# Editing a nanobody against WhiA

The starting design was a 118-residue nanobody set against WhiA, a DNA-binding protein from a Clostridiales bacterium. All structures and outcomes here come from prediction, and none was measured in an experiment.

Target sequence: MLVQKYVDGKTARAGNLMLANTDKSVSAAIRQYHDAVTLRDATCGFIGVPKEIKDVAEARIEHADISLDELVERLPEKITKSGLYHRLQKLHELAEKIREEGK

Starting nanobody: QVQLQESGGGLVQAGGSLRLSCAGSGRTFSSFEMAWFRQAPGKEREFVSSIWPGGGLTVYRDSVKGRFTIARDNAANAVYLQMNSLKPEDTAVYYCAAEDIFVGDIYWGQGTQVTVSS

Modelled complex:
Amino acid sequence: MLVQKYVDGKTARAGNLMLANTDKSVSAAIRQYHDAVTLRDATCGFIGVPKEIKDVAEARIEHADISLDELVERLPEKITKSGLYHRLQKLHELAEKIREEGK
Amino acid sequence: QVQLQESGGGLVQAGGSLRLSCAGSGRTFSSFEMAWFRQAPGKEREFVSSIWPGGGLTVYRDSVKGRFTIARDNAANAVYLQMNSLKPEDTAVYYCAAEDIFVGDIYWGQGTQVTVSS
């Protein structure tokens, strides 16, 4: 968000307690699922979302609990696992922006 | 090249209404978060409202909630701000802004003056 660019310069050290008691791969998949749903809802079904981000978000919604090795094989385009990871990071950044703006 | 042009500003009595428009050119804005900011003389530019691609999330500064409505029309490559129940405090130059939220590029219009008299 444009306003957040001028105001939000720090990230809280939030949420570490929950991660301490959860399998990290399961926590990542759950977060990615919620990130994907968050983006879908904010964009009324991914309207305007670039295909590479939309495809990853849809795949994680459909396959909420599989590994990145499995998830990469479910995409309509062939990409590396590293490419998948970067798109998931972008998805997370967008979801965080939506959550912050939605406050 | 992306360009934004605001229109619809003017002088209005308190309690009145105005509709601002922002027309985009150079590329389609379907993937952009569109926003309105305003700046009164001697004050910092402040956020007014924004709308996400597809329109699933709209955001308003608290002081305009219930009075202002943001909308977008992707076919017209435009965004609008309907301003109702206008107050003298709403007097400012209103700027249209667009962020390509996937790339991070930001574009600004030149502004349109809104003056609300009592």
């Amino acid at each position: 968000m444009l306003v957040q660019k001028y105001v939000d310069g720090k990230t809280a050290r939030a949420g570490n307690l929950m991660l301490a008691n959860t399998d990290k791969s399961v926590s990542a998949a759950i977060r990615q699922y919620h990130d994907a749903v968050t983006l879908r809802d904010a964009t009324c079904g991914f309207i305007g979302v670039p295909k590479e981000i939309k495809d990853v978000a849809e795949a994680r919604i459909e396959h909420a609990d599989i590994s990145l090795d499995e998830l990469v094989e479910r995409l309509p385009e062939k990409i590396t696992k590293s490419g998948l990871y970067h798109r998931l990071q972008k998805l997370h950044e967008l979801a965080e922006k939506i959550r912050e703006e939605g406050k | 090249q992306v360009q934004l042009q605001e229109s619809g500003g003017g002088l209005v009595q308190a309690g009145g209404s105005l509709r601002l428009s922002c027309a985009g050119s150079g590329r389609t804005f379907s993937s952009f978060e569109m926003a309105w900011f305003r700046q009164a003389p001697g004050k910092e530019r402040e956020f007014v409202s924004s709308i996400w691609p597809g329109g699933g999330l709209t955001v308003y500064r608290d002081s305009v909630k219930g009075r202002f409505t943001i909308a977008r029309d992707n076919a017209a490559n435009a965004v609008y701000l309907q301003m109702n129940s206008l107050k003298p405090e709403d007097t400012a130059v209103y700027y249209c802004a667009a962020e390509d939220i996937f790339v991070g590029d930001i574009y600004w219009g030149q502004g349109t003056q809104v003056t609300v008299s009592s």

Residues are numbered sequentially along each chain, without an antibody numbering scheme, and edits always refer to the nanobody.

In CDR2, Gly56 and Leu57 formed backbone hydrogen bonds with WhiA's Ala42, while Trp52 lay against the target helix carrying Lys97, Ile98 and Glu101. The nanobody's Glu33 and Glu99 formed salt bridges with that lysine. In CDR3, Ile101 and Phe102 rested on the target's Leu94, with Phe102 also reaching its Val49 and Pro50.

## Gly56Tyr and Glu99Tyr

Gly56Tyr with Glu99Tyr was probably a far worse binder than the start, by prediction. No reliable pose emerged. A large ring may have crowded the backbone pairing with WhiA's Ala42, and Tyr99 lacked the charge for a salt bridge to its Lys97.

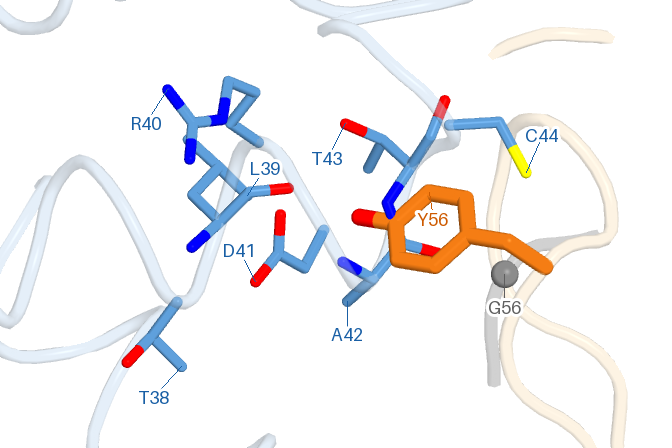
Gly56Tyr overlaid on the earlier pose near target Ala42 and Thr43, with the old side chain gray, the new one orange and target residues blue. The close-ups each come from a single predicted structure, whose polar contacts are dashed; some don't hold up in repeat predictions, and the text doesn't count them.

## Pro53Ile and Gly56Phe

Pro53Ile with Gly56Phe seemed to hurt predicted binding. The nanobody could not be placed with confidence. Pro53 had only grazed the target, but proline restrains a backbone, so either edit could have reshaped CDR2.

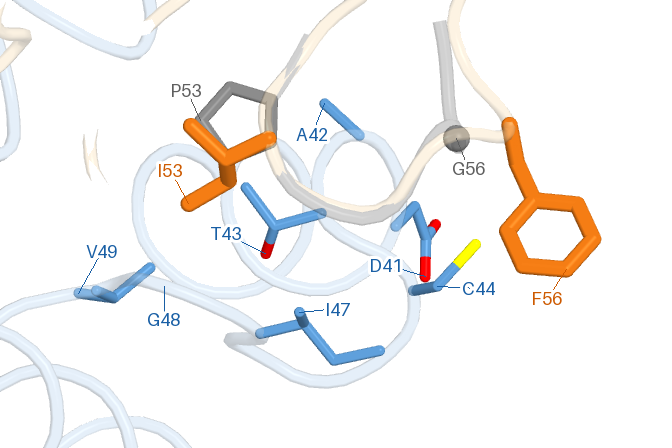
Pro53Ile and Gly56Phe overlaid on the earlier pose near target Ala42, Thr43 and Ile47.

## Trp52Gln and Gly56Leu

The predicted affinity with Trp52Gln and Gly56Leu trailed far behind the start. The pose became uncertain. Glutamine can donate a hydrogen bond, as Trp52 did to WhiA's Glu101, but has no broad ring to lay on the helix. Leu56 also added bulk beside the target's Ala42.

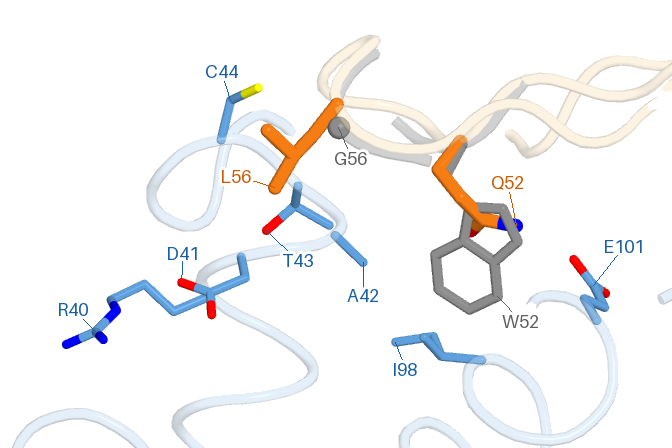
Trp52Gln and Gly56Leu overlaid on the earlier pose near target Ala42, Ile98 and Glu101.

## Leu57Ile and Phe102Ile

For Leu57Ile with Phe102Ile, the computed consequence for complex formation was a large loss. No convincing arrangement appeared. Both sites stayed hydrophobic, so shape may have mattered: isoleucine branches close to the backbone and lacks the flat ring that covered WhiA's Val49, Pro50 and Leu94.

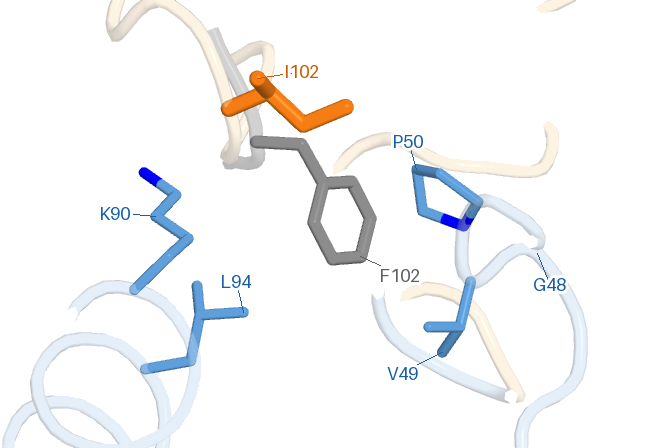
Phe102Ile overlaid on the earlier pose near target Val49, Pro50 and Leu94.

## Leu57Asn and Ile106Thr

Leu57Asn with Ile106Thr made predicted binding weaker. Asn57 kept the backbone bond to WhiA's Ala42 and leaned on that residue, but no longer packed on its Ile98. Thr106 lost steady contact with the target's Leu2. Trp52 gained packing on target Leu39 and Leu94 while losing it on Glu101. Shedding hydrophobic contact at the edited sites plausibly explained the decline.

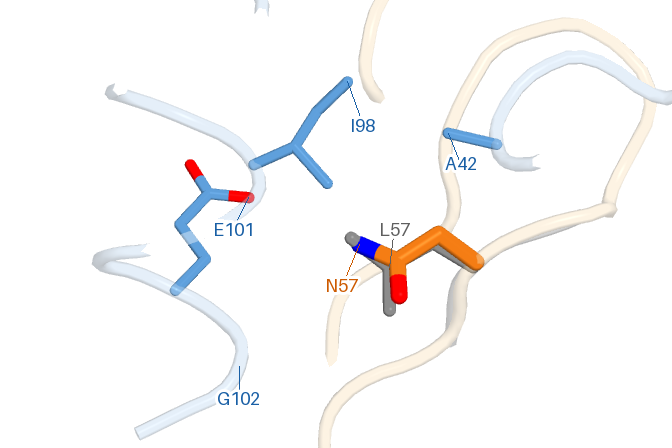
Leu57Asn beside target Ala42 and Ile98.

## Gly56Ile and Leu57Phe

Gly56Ile with Leu57Phe was, in the model, probably a much poorer binder. Its placement was unresolved. Both residues that paired with WhiA's Ala42 had grown, which may have kept the backbones apart.

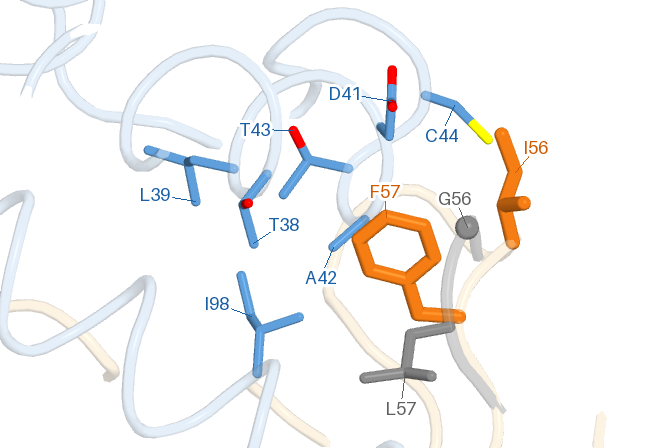
Gly56Ile and Leu57Phe overlaid on the earlier pose near target Ala42 and Ile98.

## Leu57Gly and Glu99Tyr

Leu57Gly with Glu99Tyr appeared to hurt computed binding badly. There was no dependable pose. One edit removed the side chain that met WhiA's Ile98 and the other a charge facing its Lys97, so either could have been responsible.

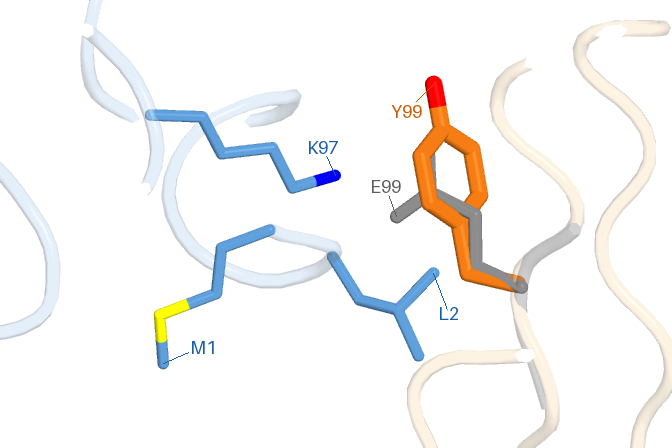
Glu99Tyr overlaid on the earlier pose near target Leu2 and Lys97.

## Ile101Leu and Phe102Tyr

The expected affinity with Ile101Leu and Phe102Tyr fell far short of the starting design. No trustworthy complex emerged. The original residues had both packed on WhiA's Leu94 and made backbone hydrogen bonds to its Lys90, but those contacts did not explain why such mild edits cost so much.

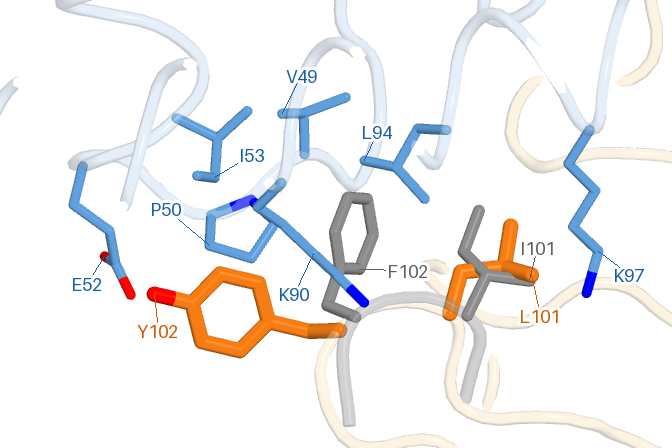
Ile101Leu and Phe102Tyr overlaid on the earlier pose near target Pro50, Lys90 and Leu94.

## Phe102Tyr and Ile106Gln

Phe102Tyr with Ile106Gln brought a predicted gain in complex formation. Tyr102 kept the backbone bond to WhiA's Lys90. Its packing shifted from target Val49, Pro50 and Leu94 to Pro50, Glu52, Ile53 and Lys90, and it added a hydrogen bond to that glutamate. Gln106 still touched the target's Leu2.

A ring with a polar tip may suit this partly charged patch, although neither edit could be credited alone. Both were carried forward in the best design so far.

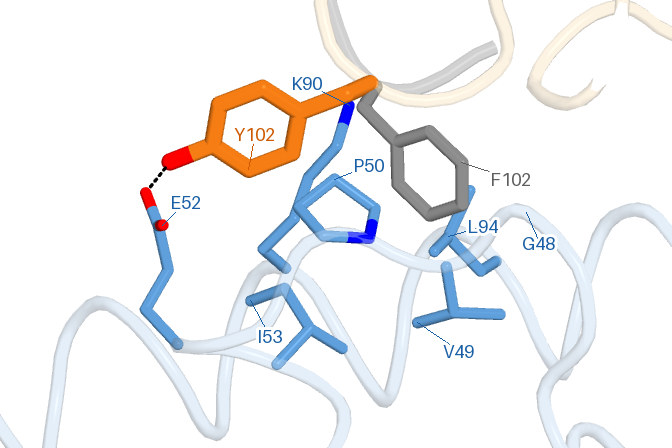
Phe102Tyr among target Pro50, Glu52, Ile53 and Lys90.

## Trp52Phe and Ile101Glu

Trp52Phe with Ile101Glu made modelled binding far weaker than in the best design so far. The pose was left in doubt. Phenylalanine lacks the ring NH that could bond to WhiA's Glu101. The nanobody's Ile101 now only skimmed target Lys90 and Leu94, but a charge near that leucine may have been unwelcome.

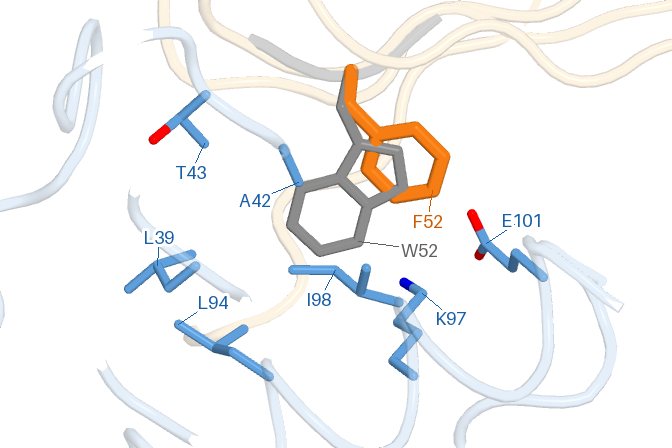
Trp52Phe overlaid on the earlier pose near target Lys97, Ile98 and Glu101.

## Gly56Tyr and Glu99Phe

Gly56Tyr with Glu99Phe was predicted to be a far worse binder. It found no clear placement. As in the first variant, added bulk beside WhiA's Ala42 came with the removal of a salt-bridge partner for its Lys97.

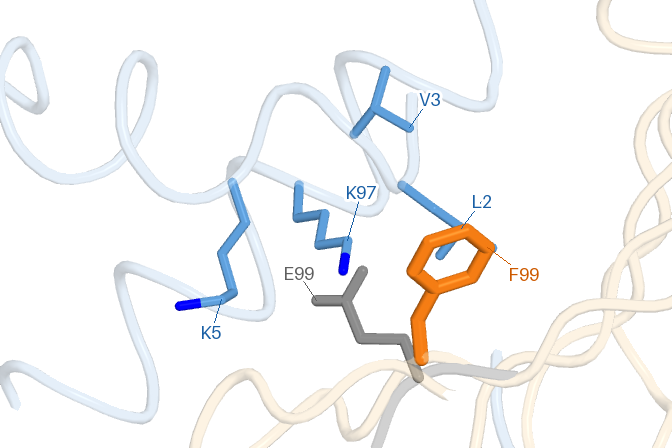
Glu99Phe overlaid on the earlier pose near target Leu2 and Lys97.

## Ser30Thr and Ile101Leu

Ser30Thr with Ile101Leu seemed to help predicted binding. Thr30, like the serine, only brushed WhiA's Gly48. Where Ile101 had made glancing contact, Leu101 formed a backbone bond to the target's Lys90 and packed on its Lys97. Leucine may fit better along the lysine's hydrocarbon stem, though its effect was not isolated. Both edits joined the best design so far.

Leu101 and Tyr102 had fared poorly together earlier, without Thr30 and Gln106. Their value apparently depended on context, in a way the contacts did not explain.

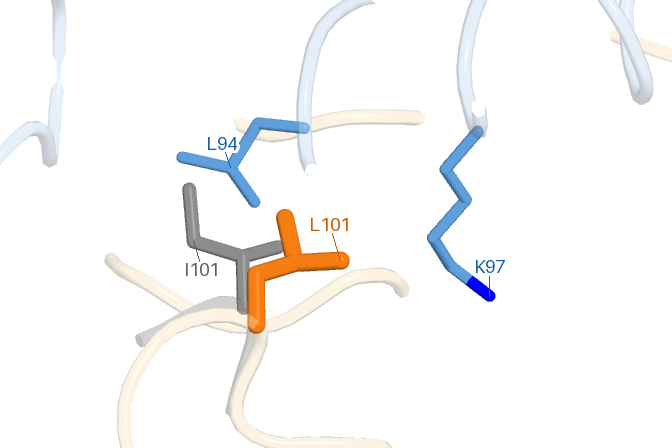
Ile101Leu beside target Leu94 and Lys97.

## Glu33Arg and Gly56Asp

The computed affinity with Glu33Arg and Gly56Asp lagged far behind the best design so far. No credible pose was found. Glu33 had sat near the like charge of WhiA's Glu101, but reversing it put a positive charge by its former partner, target Lys97. Asp56 also added a side chain at the backbone pairing.

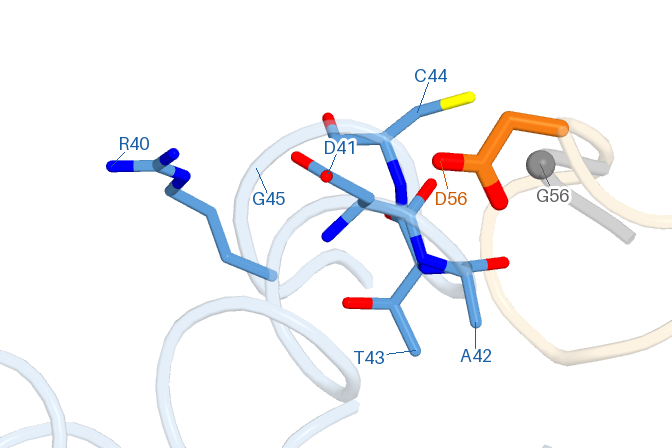
Gly56Asp overlaid on the earlier pose near target Asp41, Ala42 and Thr43.

## Glu33Ser and Gly55Glu

For Glu33Ser with Gly55Glu, the predicted result was a large loss in complex formation. The docking was uncertain. Serine could not form the salt bridge to WhiA's Lys97. Gly55 had hardly touched the target's Ala42 and Cys44, but its flexibility may have helped CDR2 turn.

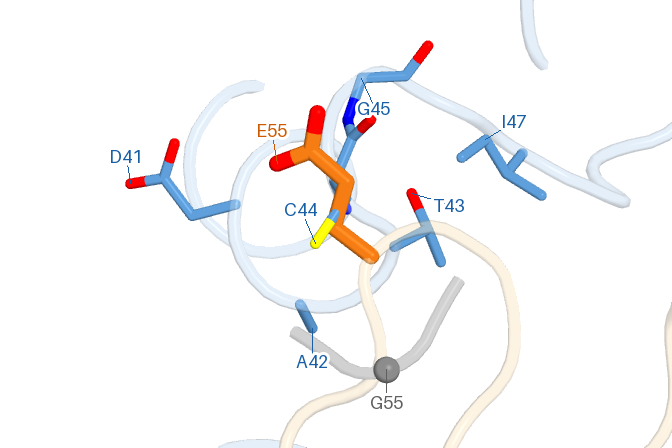
Gly55Glu overlaid on the earlier pose near target Ala42 and Cys44.

## Val59Phe and Tyr102Phe

Val59Phe with Tyr102Phe made predicted binding much weaker. Phe59 kept valine's contact with WhiA's Glu101 and reached its Gly102, but Gly56 and Leu57 lost their backbone bonds to target Ala42. The nanobody's Tyr102 had by now been resting on target Val49, Pro50, Lys90 and Leu94, and phenylalanine dropped the lysine contact.

The starting design had held the Ala42 bonds with Phe102 present, which hinted that the bulkier Phe59 displaced CDR2.

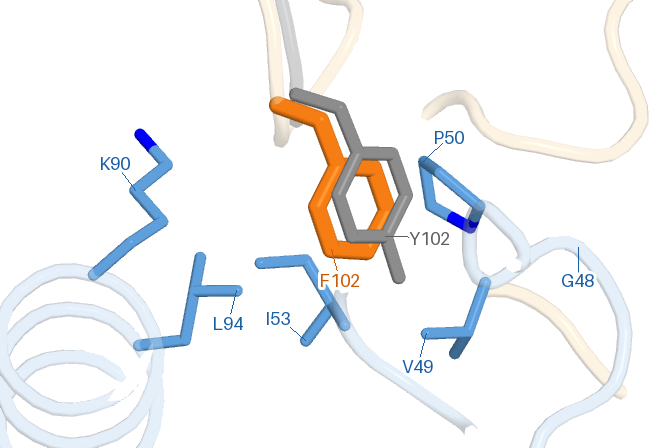
Tyr102Phe near target Val49, Pro50, Lys90 and Leu94, with the old binder overlaid on the new pose.

## Gly56Ser and Leu101Val

Gly56Ser with Leu101Val was probably a far poorer binder, as modelled. No firm pose appeared. Even serine may have been too much beside WhiA's Ala42, while the shorter valine may have missed its Lys97.

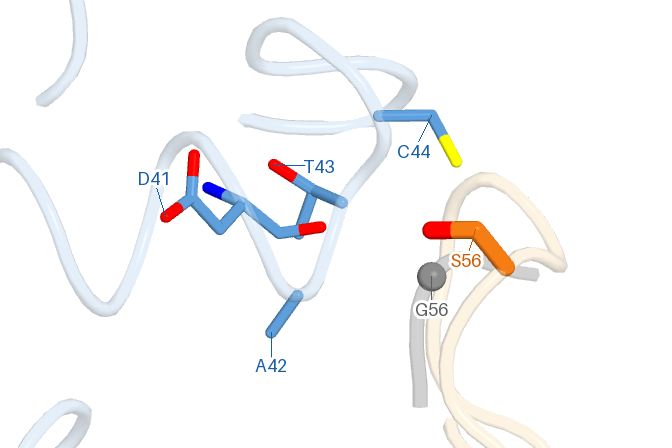
Gly56Ser overlaid on the earlier pose near target Ala42 and Thr43.

## The best design and what WhiA wants

The best design overall carried Ser30Thr, Ile101Leu, Phe102Tyr and Ile106Gln. It was predicted to bind far better than the start, with moderate confidence in its interface.

Final nanobody: QVQLQESGGGLVQAGGSLRLSCAGSGRTFTSFEMAWFRQAPGKEREFVSSIWPGGGLTVYRDSVKGRFTIARDNAANAVYLQMNSLKPEDTAVYYCAAEDLYVGDQYWGQGTQVTVSS

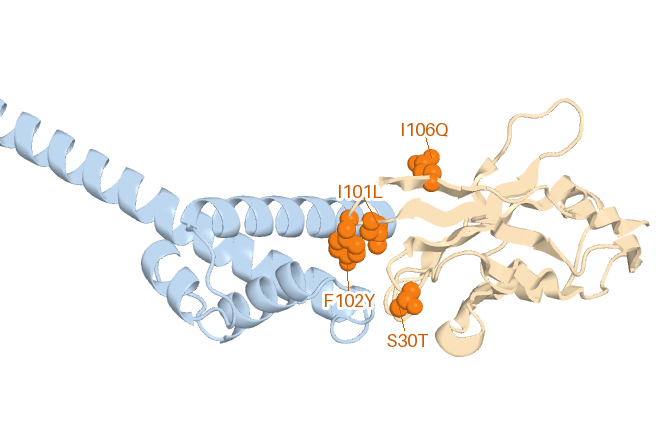
The final complex, with WhiA pale blue, the nanobody pale orange and side chains that differ from the start as orange spheres.

Because edits came in pairs, the preferences at single positions remain inferences. The predictions favor a CDR2 that pairs backbones with WhiA's Ala42, using glycine at 56 and leucine at 57, whose side chain also covers target Ile98. Along that target helix, they favor Trp52 for packing and a hydrogen bond to WhiA's Glu101, a compact Val59, and acidic side chains at 33 and 99 facing its Lys97.

In CDR3, alongside Thr30 and Gln106, they favor Leu101 against the target's Lys97 and Tyr102 across its Val49, Pro50, Lys90 and Leu94. The tyrosine's bond to target Glu52 did not persist, so packing looks like its steadier role.

The predictions argue against any of the side chains tried at 56, added bulk at 59, giving up either acidic residue, or shrinking the rings at 52 and 102.